Side-chain replacements in a nanobody against a head-tail adaptor protein

Target, a head-tail adaptor protein from Actinomycetes: MRALANTTISVLRGTTTDEFGDETDNASVAASGIPCSLVEQVRQAFTPESPTPRVVRYTIGRVNADTDVREDDRVKDEYTGRVYIVQAVSQTGGLGMVNDLRLDLKYTT

Starting binder, a nanobody (VHH): QVQLVESGGGLVQAGGSLRLSCAASGSTSSILQMGWYRQAPGKQRELVAAITSGGNINYADSVKGRFTLSRDNAKNTVYLQMNSLKPEDTAVYYCNVLSRGNYWGQGTQVTVSS

Backbone model:
């Protein structure tokens, strides 16, 4: 991992609702104690329905390249208790470089 | 939806003990983690202790050996036994339950006087 970790995370996998919107119990803790660099960012977002831009909060996570984390997993910051949804997972770097996984995270509650 | 009822906070002298309790009710069939976080004035909220559905317990280093987290699965309740309390333990303590959503209690004040 190229970035210095500032927390650890839990990876939560599986659905809590079925295709009809009903509750299920298919979610589980897939991993925990994973070193992670979390960097929060704030950007303005413009919509046609609003006279002013909305403030959009998002987070970039970086974990070791061999970490099993997937789109639609939830990630919990174990130090703060904040939970995020993984929107995208991408591998960074190129030929001959050490790679991290980049997680594009949407903050939930 | 999960509702949380916290109890047990208060004022105590340094070296004393308190026991916090948090009962979860409502949609509790899929609880993945339960635990306690705390926030002192001007500080970021921090982990105190949490237990996963698999029984693993994680403690903050600052409380290891003094605090004990336990769970009553039949009641969906966690307890935090806080011994050897120090003034730096003064904070609002929040129950946290992770299930379908990430649920937080209203917080209970713990104040440790010298």

The site combines target strand residues, including L12, V29, R74, K76 and V83, with loop residues such as E23, D25 and E78 to T80. The binder meets it with its CDR loops and framework. Numbering is sequential along each chain and follows no antibody scheme. All structures and binding outcomes here are computed, not measured. Each variant is compared with the reference, the best design so far, which stays in place unless a new one is named.

1. What does L32I + R100G do? Binder L32, in CDR1, rests against target A27 and S28. Binder R100, in CDR3, touches target T16, forms a salt bridge with E23 and bonds through its backbone to R74. Result: Predicted affinity decreases. I32 shifts to target V29, G100 keeps only the backbone bond, and binder Q33 loses its hydrogen bond to target S10. Lost packing at either position could be responsible.

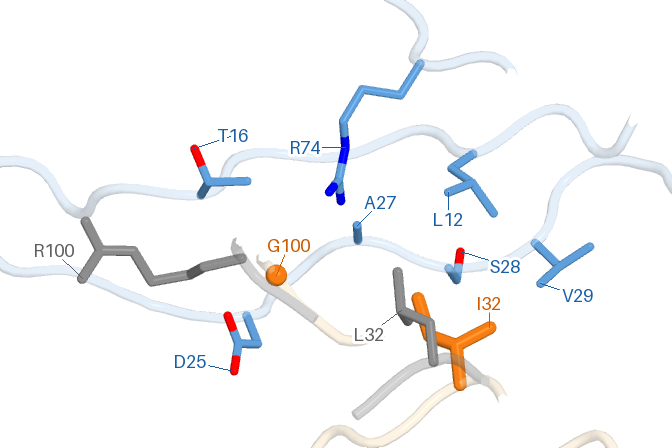
L32I + R100G near target T16, A27, S28, V29 and R74, with old side chains gray, new ones orange and target residues blue. Dashes in these pictures mark polar contacts in a single prediction; some don't hold up in repeat predictions, and the text doesn't count them.

2. How does S27G + R100A compare? Binder S27, in CDR1, has no lasting contact, while R100 pairs with target E23 and touches T16 and R74. Result: The pair is predicted to stabilize the complex, and this variant becomes the reference. A100 still packs against target T16 and E23 and keeps the backbone bond to R74, so the salt bridge appears dispensable. G27 grazes target E23, and binder S30 gains a hydrogen bond to target D25. Glycine may let CDR1 settle, but neither replacement can be credited alone.

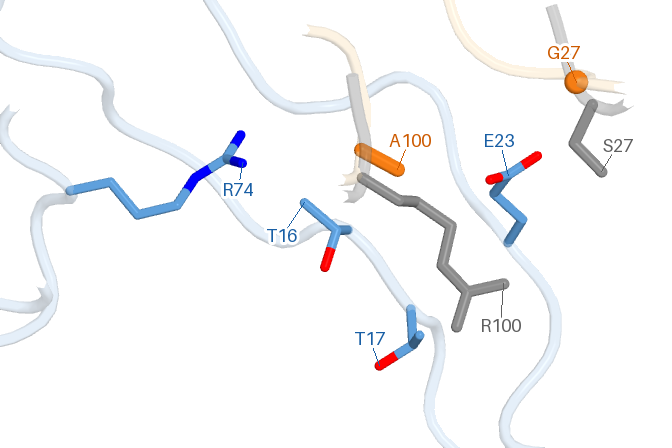
S27G + R100A with target T16, E23 and R74.

3. What follows from N58E? Binder N58, in CDR2, lightly touches target E78. Result: The variant is a poorer predicted binder. E58 holds no steady contact, and binder L32 leaves target S28, although binder E46 gains packing on target Y79. Repulsion between the new carboxylate and target E78 is a plausible cause.

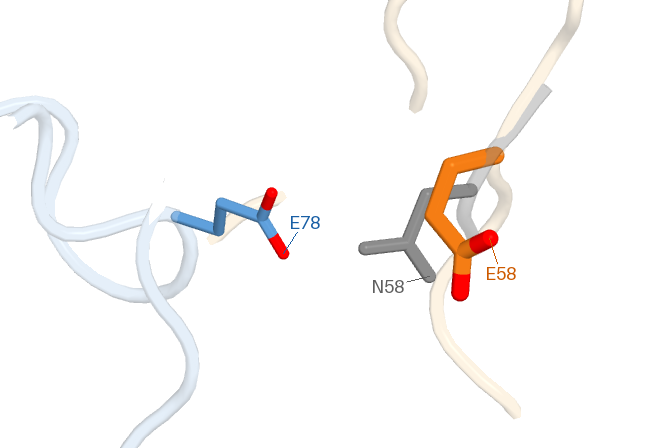
N58E with target E78.

4. What happens with S29R + L98Y? Binder S29, in CDR1, lies against target E23 and D25, and L98, in CDR3, against target L12. Result: Predicted affinity falls sharply. R29 adds a backbone bond to target E23, while Y98 keeps L12, reaches V83 and hydrogen-bonds to R74. However, binder S99 loses its backbone bond to target R74, S30 its bond to target D25, and A100 its packing on target E23. The larger ring may displace its CDR3 neighbors, though both positions have changed.

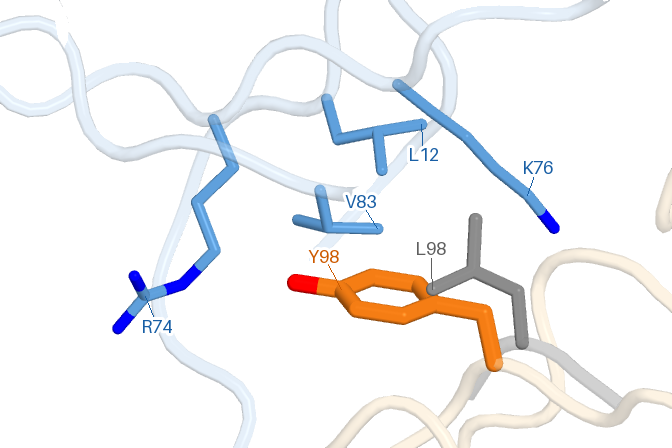
L98Y with target L12, R74, K76 and V83.

5. What does S29R do alone? The binder's serine sits against the acidic target residues E23 and D25. Result: Predicted affinity is essentially unchanged. R29 only brushes them, forming no salt bridge, and binder S30 loses its bond to target D25. This points to L98Y as the main liability in variant 4.

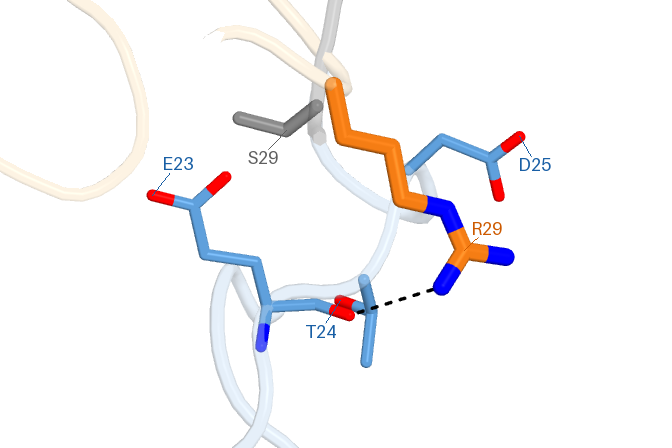
S29R with target E23, T24 and D25.

6. How does G27S + L98A fare? Binder G27 grazes target E23, and L98 packs against target L12. Result: The pair is predicted to destabilize the complex greatly. S27 makes no steady contact, and A98 scarcely reaches target L12 and K76. Binder E46 gains target Y79, but the S30 bond to target D25 and the A100 packing on target E23 disappear. Alanine probably leaves a hydrophobic gap, though restoring S27 may also contribute.

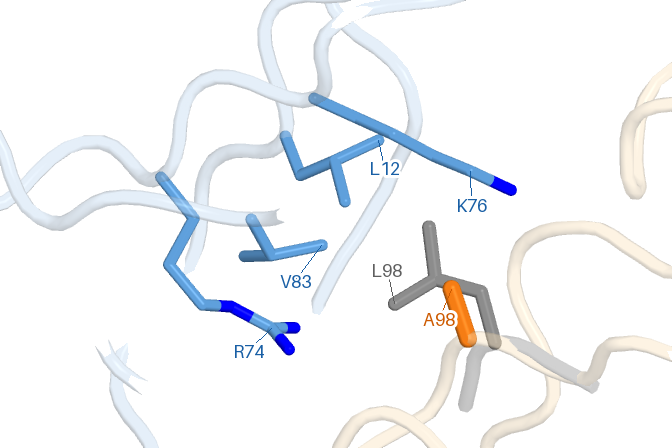
L98A with target L12, R74, K76 and V83.

7. What is the effect of T28N + L98E? Binder T28, in CDR1, hydrogen-bonds to target E23 through both backbone and side chain, while L98 covers target L12. Result: The variant is far less likely to bind, by the model. It has no reliable pose from which to read contacts. Placing a charge against target L12 could be costly, but so could disturbing T28.

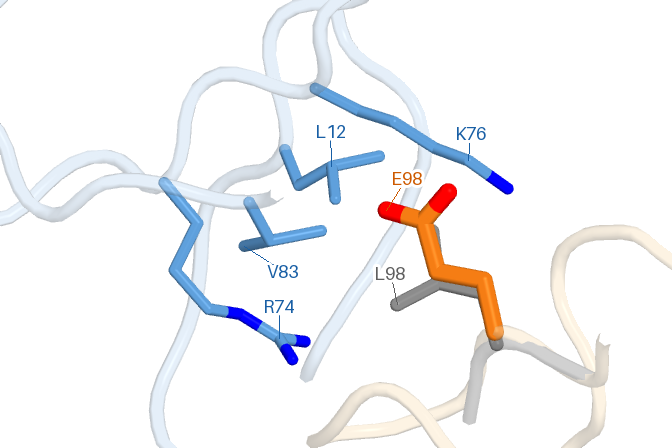
L98E laid onto the earlier design's pose, with target L12, R74, K76 and V83.

8. What does Q33T change? Binder Q33, in CDR1, hydrogen-bonds to target S10 and K76. Result: Predicted affinity increases, making this variant the reference. T33 keeps the bond to K76 and gives up S10. Binder L98 now also packs against target K76 and V83, while A100 loses target E23. The shorter polar side chain may let the leucine seat more fully.

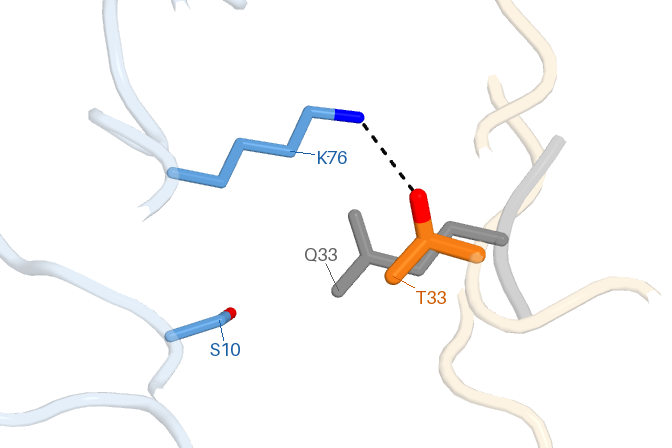
Q33T with target S10 and K76.

9. What comes of N58K + G101W? In the current reference, binder N58 hydrogen-bonds to target E78, and G101, in CDR3, just touches target R74. Result: The pair is expected to hurt badly, and no dependable pose emerges. Lysine could in principle pair with target E78, but its effect cannot be separated from that of the bulky tryptophan.

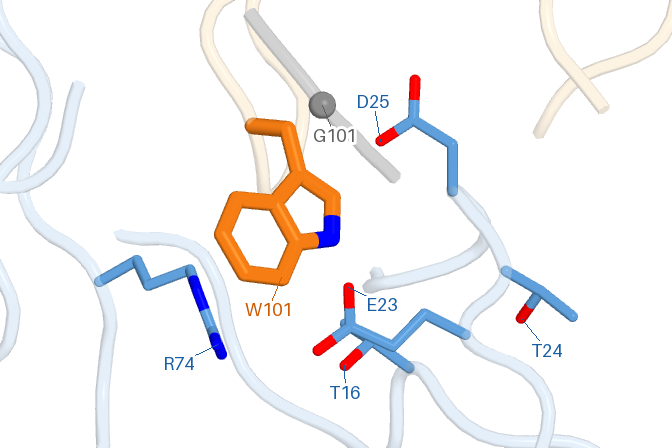
G101W with target T16, E23, T24, D25 and R74.

10. What does G101W do alone? The binder's glycine has only a faint contact with target R74. Result: This is a much poorer predicted binder, again without a reliable pose. The loop may need glycine's backbone freedom or lack room for an indole ring. G101W suffices to explain variant 9, leaving N58K unresolved.

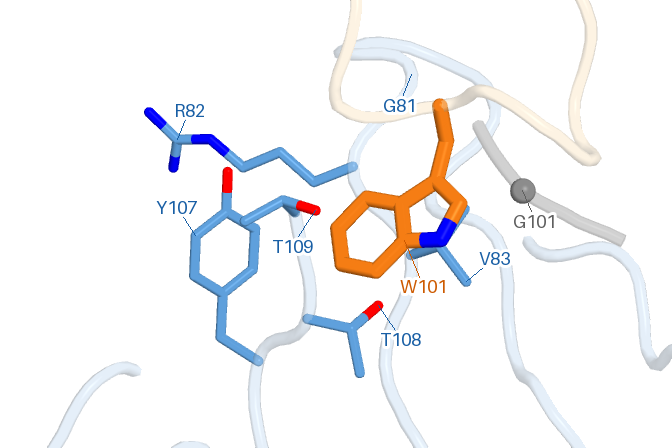
G101W laid onto the earlier design's pose, with target G81, R82, V83 and T109.

11. How does S29N compare? Binder S29 now skims target E23, T24 and D25. Result: The variant is about as likely to bind as the reference, by the model. N29 stays loosely near target E23 and D25, and binder T28 loses a hydrogen bond to target E23. Position 29 seems too peripheral for this exchange to matter.

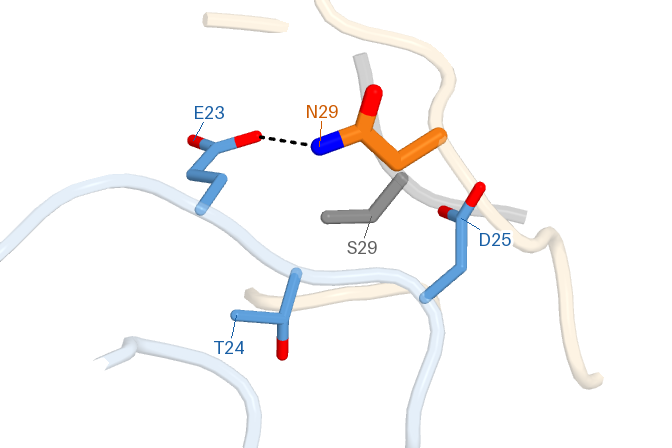
S29N with target E23, T24 and D25.

12. What happens with S53W? Binder S53, in CDR2, makes marginal contact with target V29. Result: The replacement is predicted to destabilize the complex. W53 packs against target V29, but binder L98 loses target K76 and V83. The ring may shift the binder, trading central packing for contact at the edge.

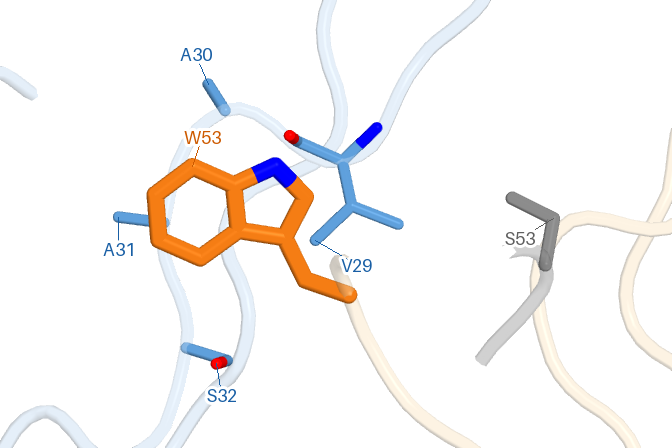
S53W with the old binder laid onto the new pose, near target V29, A30, A31 and S32.

13. What is the effect of S99D? Binder S99, in CDR3, bonds through its backbone to target R74. Result: The variant is less likely to bind, by the model. D99 keeps that bond but forms no salt bridge. Binder T28 and S30 lose their hydrogen bonds to target E23 and D25. Such losses are tolerated elsewhere, so they may not be the whole explanation; added negative charge near this acidic target loop could also count.

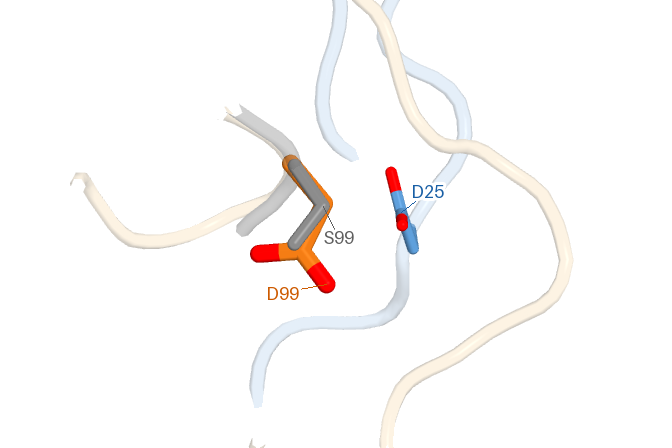
S99D with target D25.

14. How does N96Y fare? Binder N96, in CDR3, hydrogen-bonds to target K76. Result: Predicted affinity drops steeply, and the model finds no convincing pose. Tyrosine probably cannot reproduce the compact amide's bond and may crowd target K76.

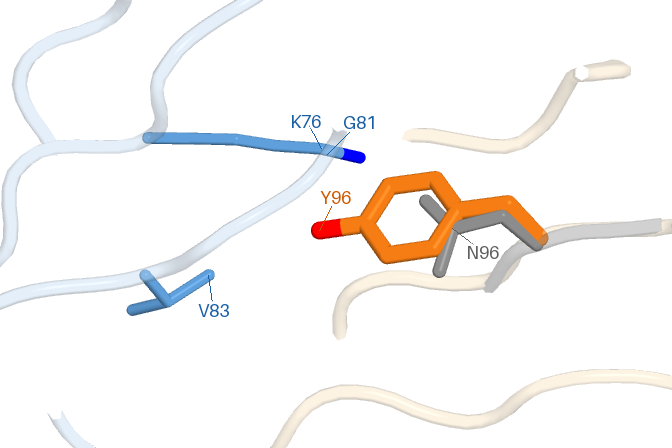
N96Y laid onto the earlier design's pose, with target K76, G81 and V83.

15. What does S29R do with T33 present? Binder S29 lies loosely beside target E23, T24 and D25. Result: The replacement is expected neither to help nor to hurt appreciably. R29 merely skims target E23 and D25, and binder S30 loses its bonds to target D25. As in variant 5, nearby opposite charges yield no salt bridge.

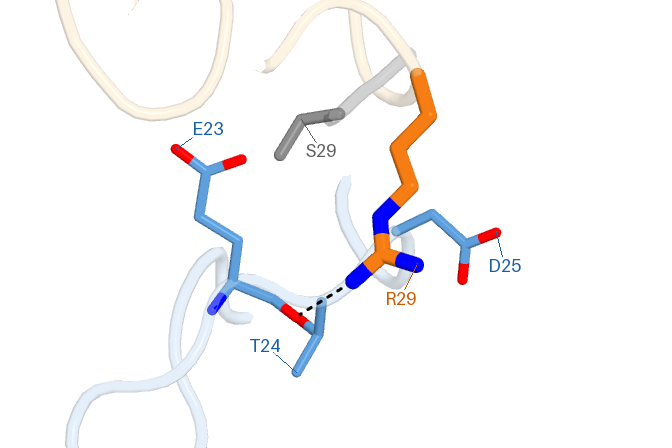
S29R with target E23, T24 and D25.

16. What follows from N56T + G101W? Binder N56, in CDR2, hydrogen-bonds to target S32, and G101 grazes target R74. Result: The pair is predicted to destabilize the complex severely, leaving no trustworthy pose. G101W does this alone, so little can be inferred about N56T.

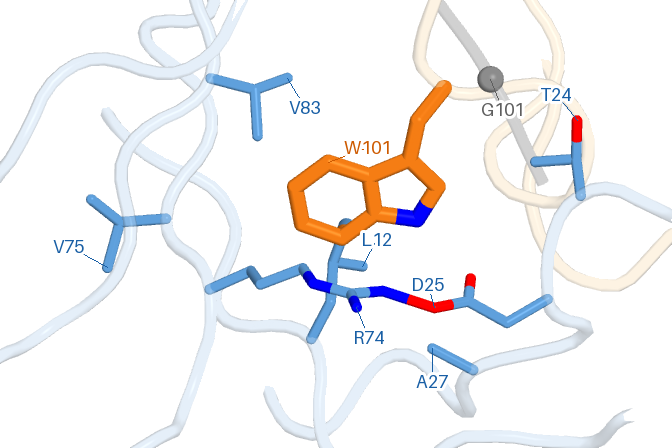
G101W with target L12, T24, D25, R74 and V83.

The best design overall is variant 8, which carries S27G + Q33T + R100A. It is a far better predicted binder than the start, with moderate confidence in the modelled interface.

Final binder: QVQLVESGGGLVQAGGSLRLSCAASGGTSSILTMGWYRQAPGKQRELVAAITSGGNINYADSVKGRFTLSRDNAKNTVYLQMNSLKPEDTAVYYCNVLSAGNYWGQGTQVTVSS

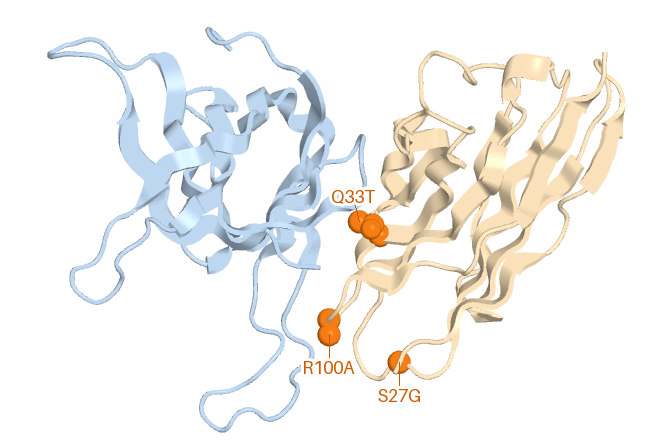
The final complex, with the target pale blue, the binder pale orange and side chains that differ from the start as orange spheres.

Against this target, the predictions favor a closely fitted center. Binder L98 supplies a medium-sized hydrophobic side chain against target L12, K76 and V83, while compact polar T33 and N96 hydrogen-bond to target K76. Binder S99 and A100 hold target R74 through their backbones, and glycine is preferred to tryptophan at binder position 101. Small residues at binder positions 27 and 100, glycine and alanine, are favored as a pair.

Around this center, binder T28 and S30 bond to target E23 and D25, L32 packs against target L12 and A27 to V29, and N56 and N58 bond to target S32 and E78. Framework residues Y37, R45, L47 and W104, never varied here, cover target E78 to G81. Binder position 29 tolerates serine, asparagine or arginine. The predictions argue against large aromatics at binder positions 53, 96 and 101 and against acids at 58 and 99. They also discourage replacing L98, although that evidence comes only from paired replacements.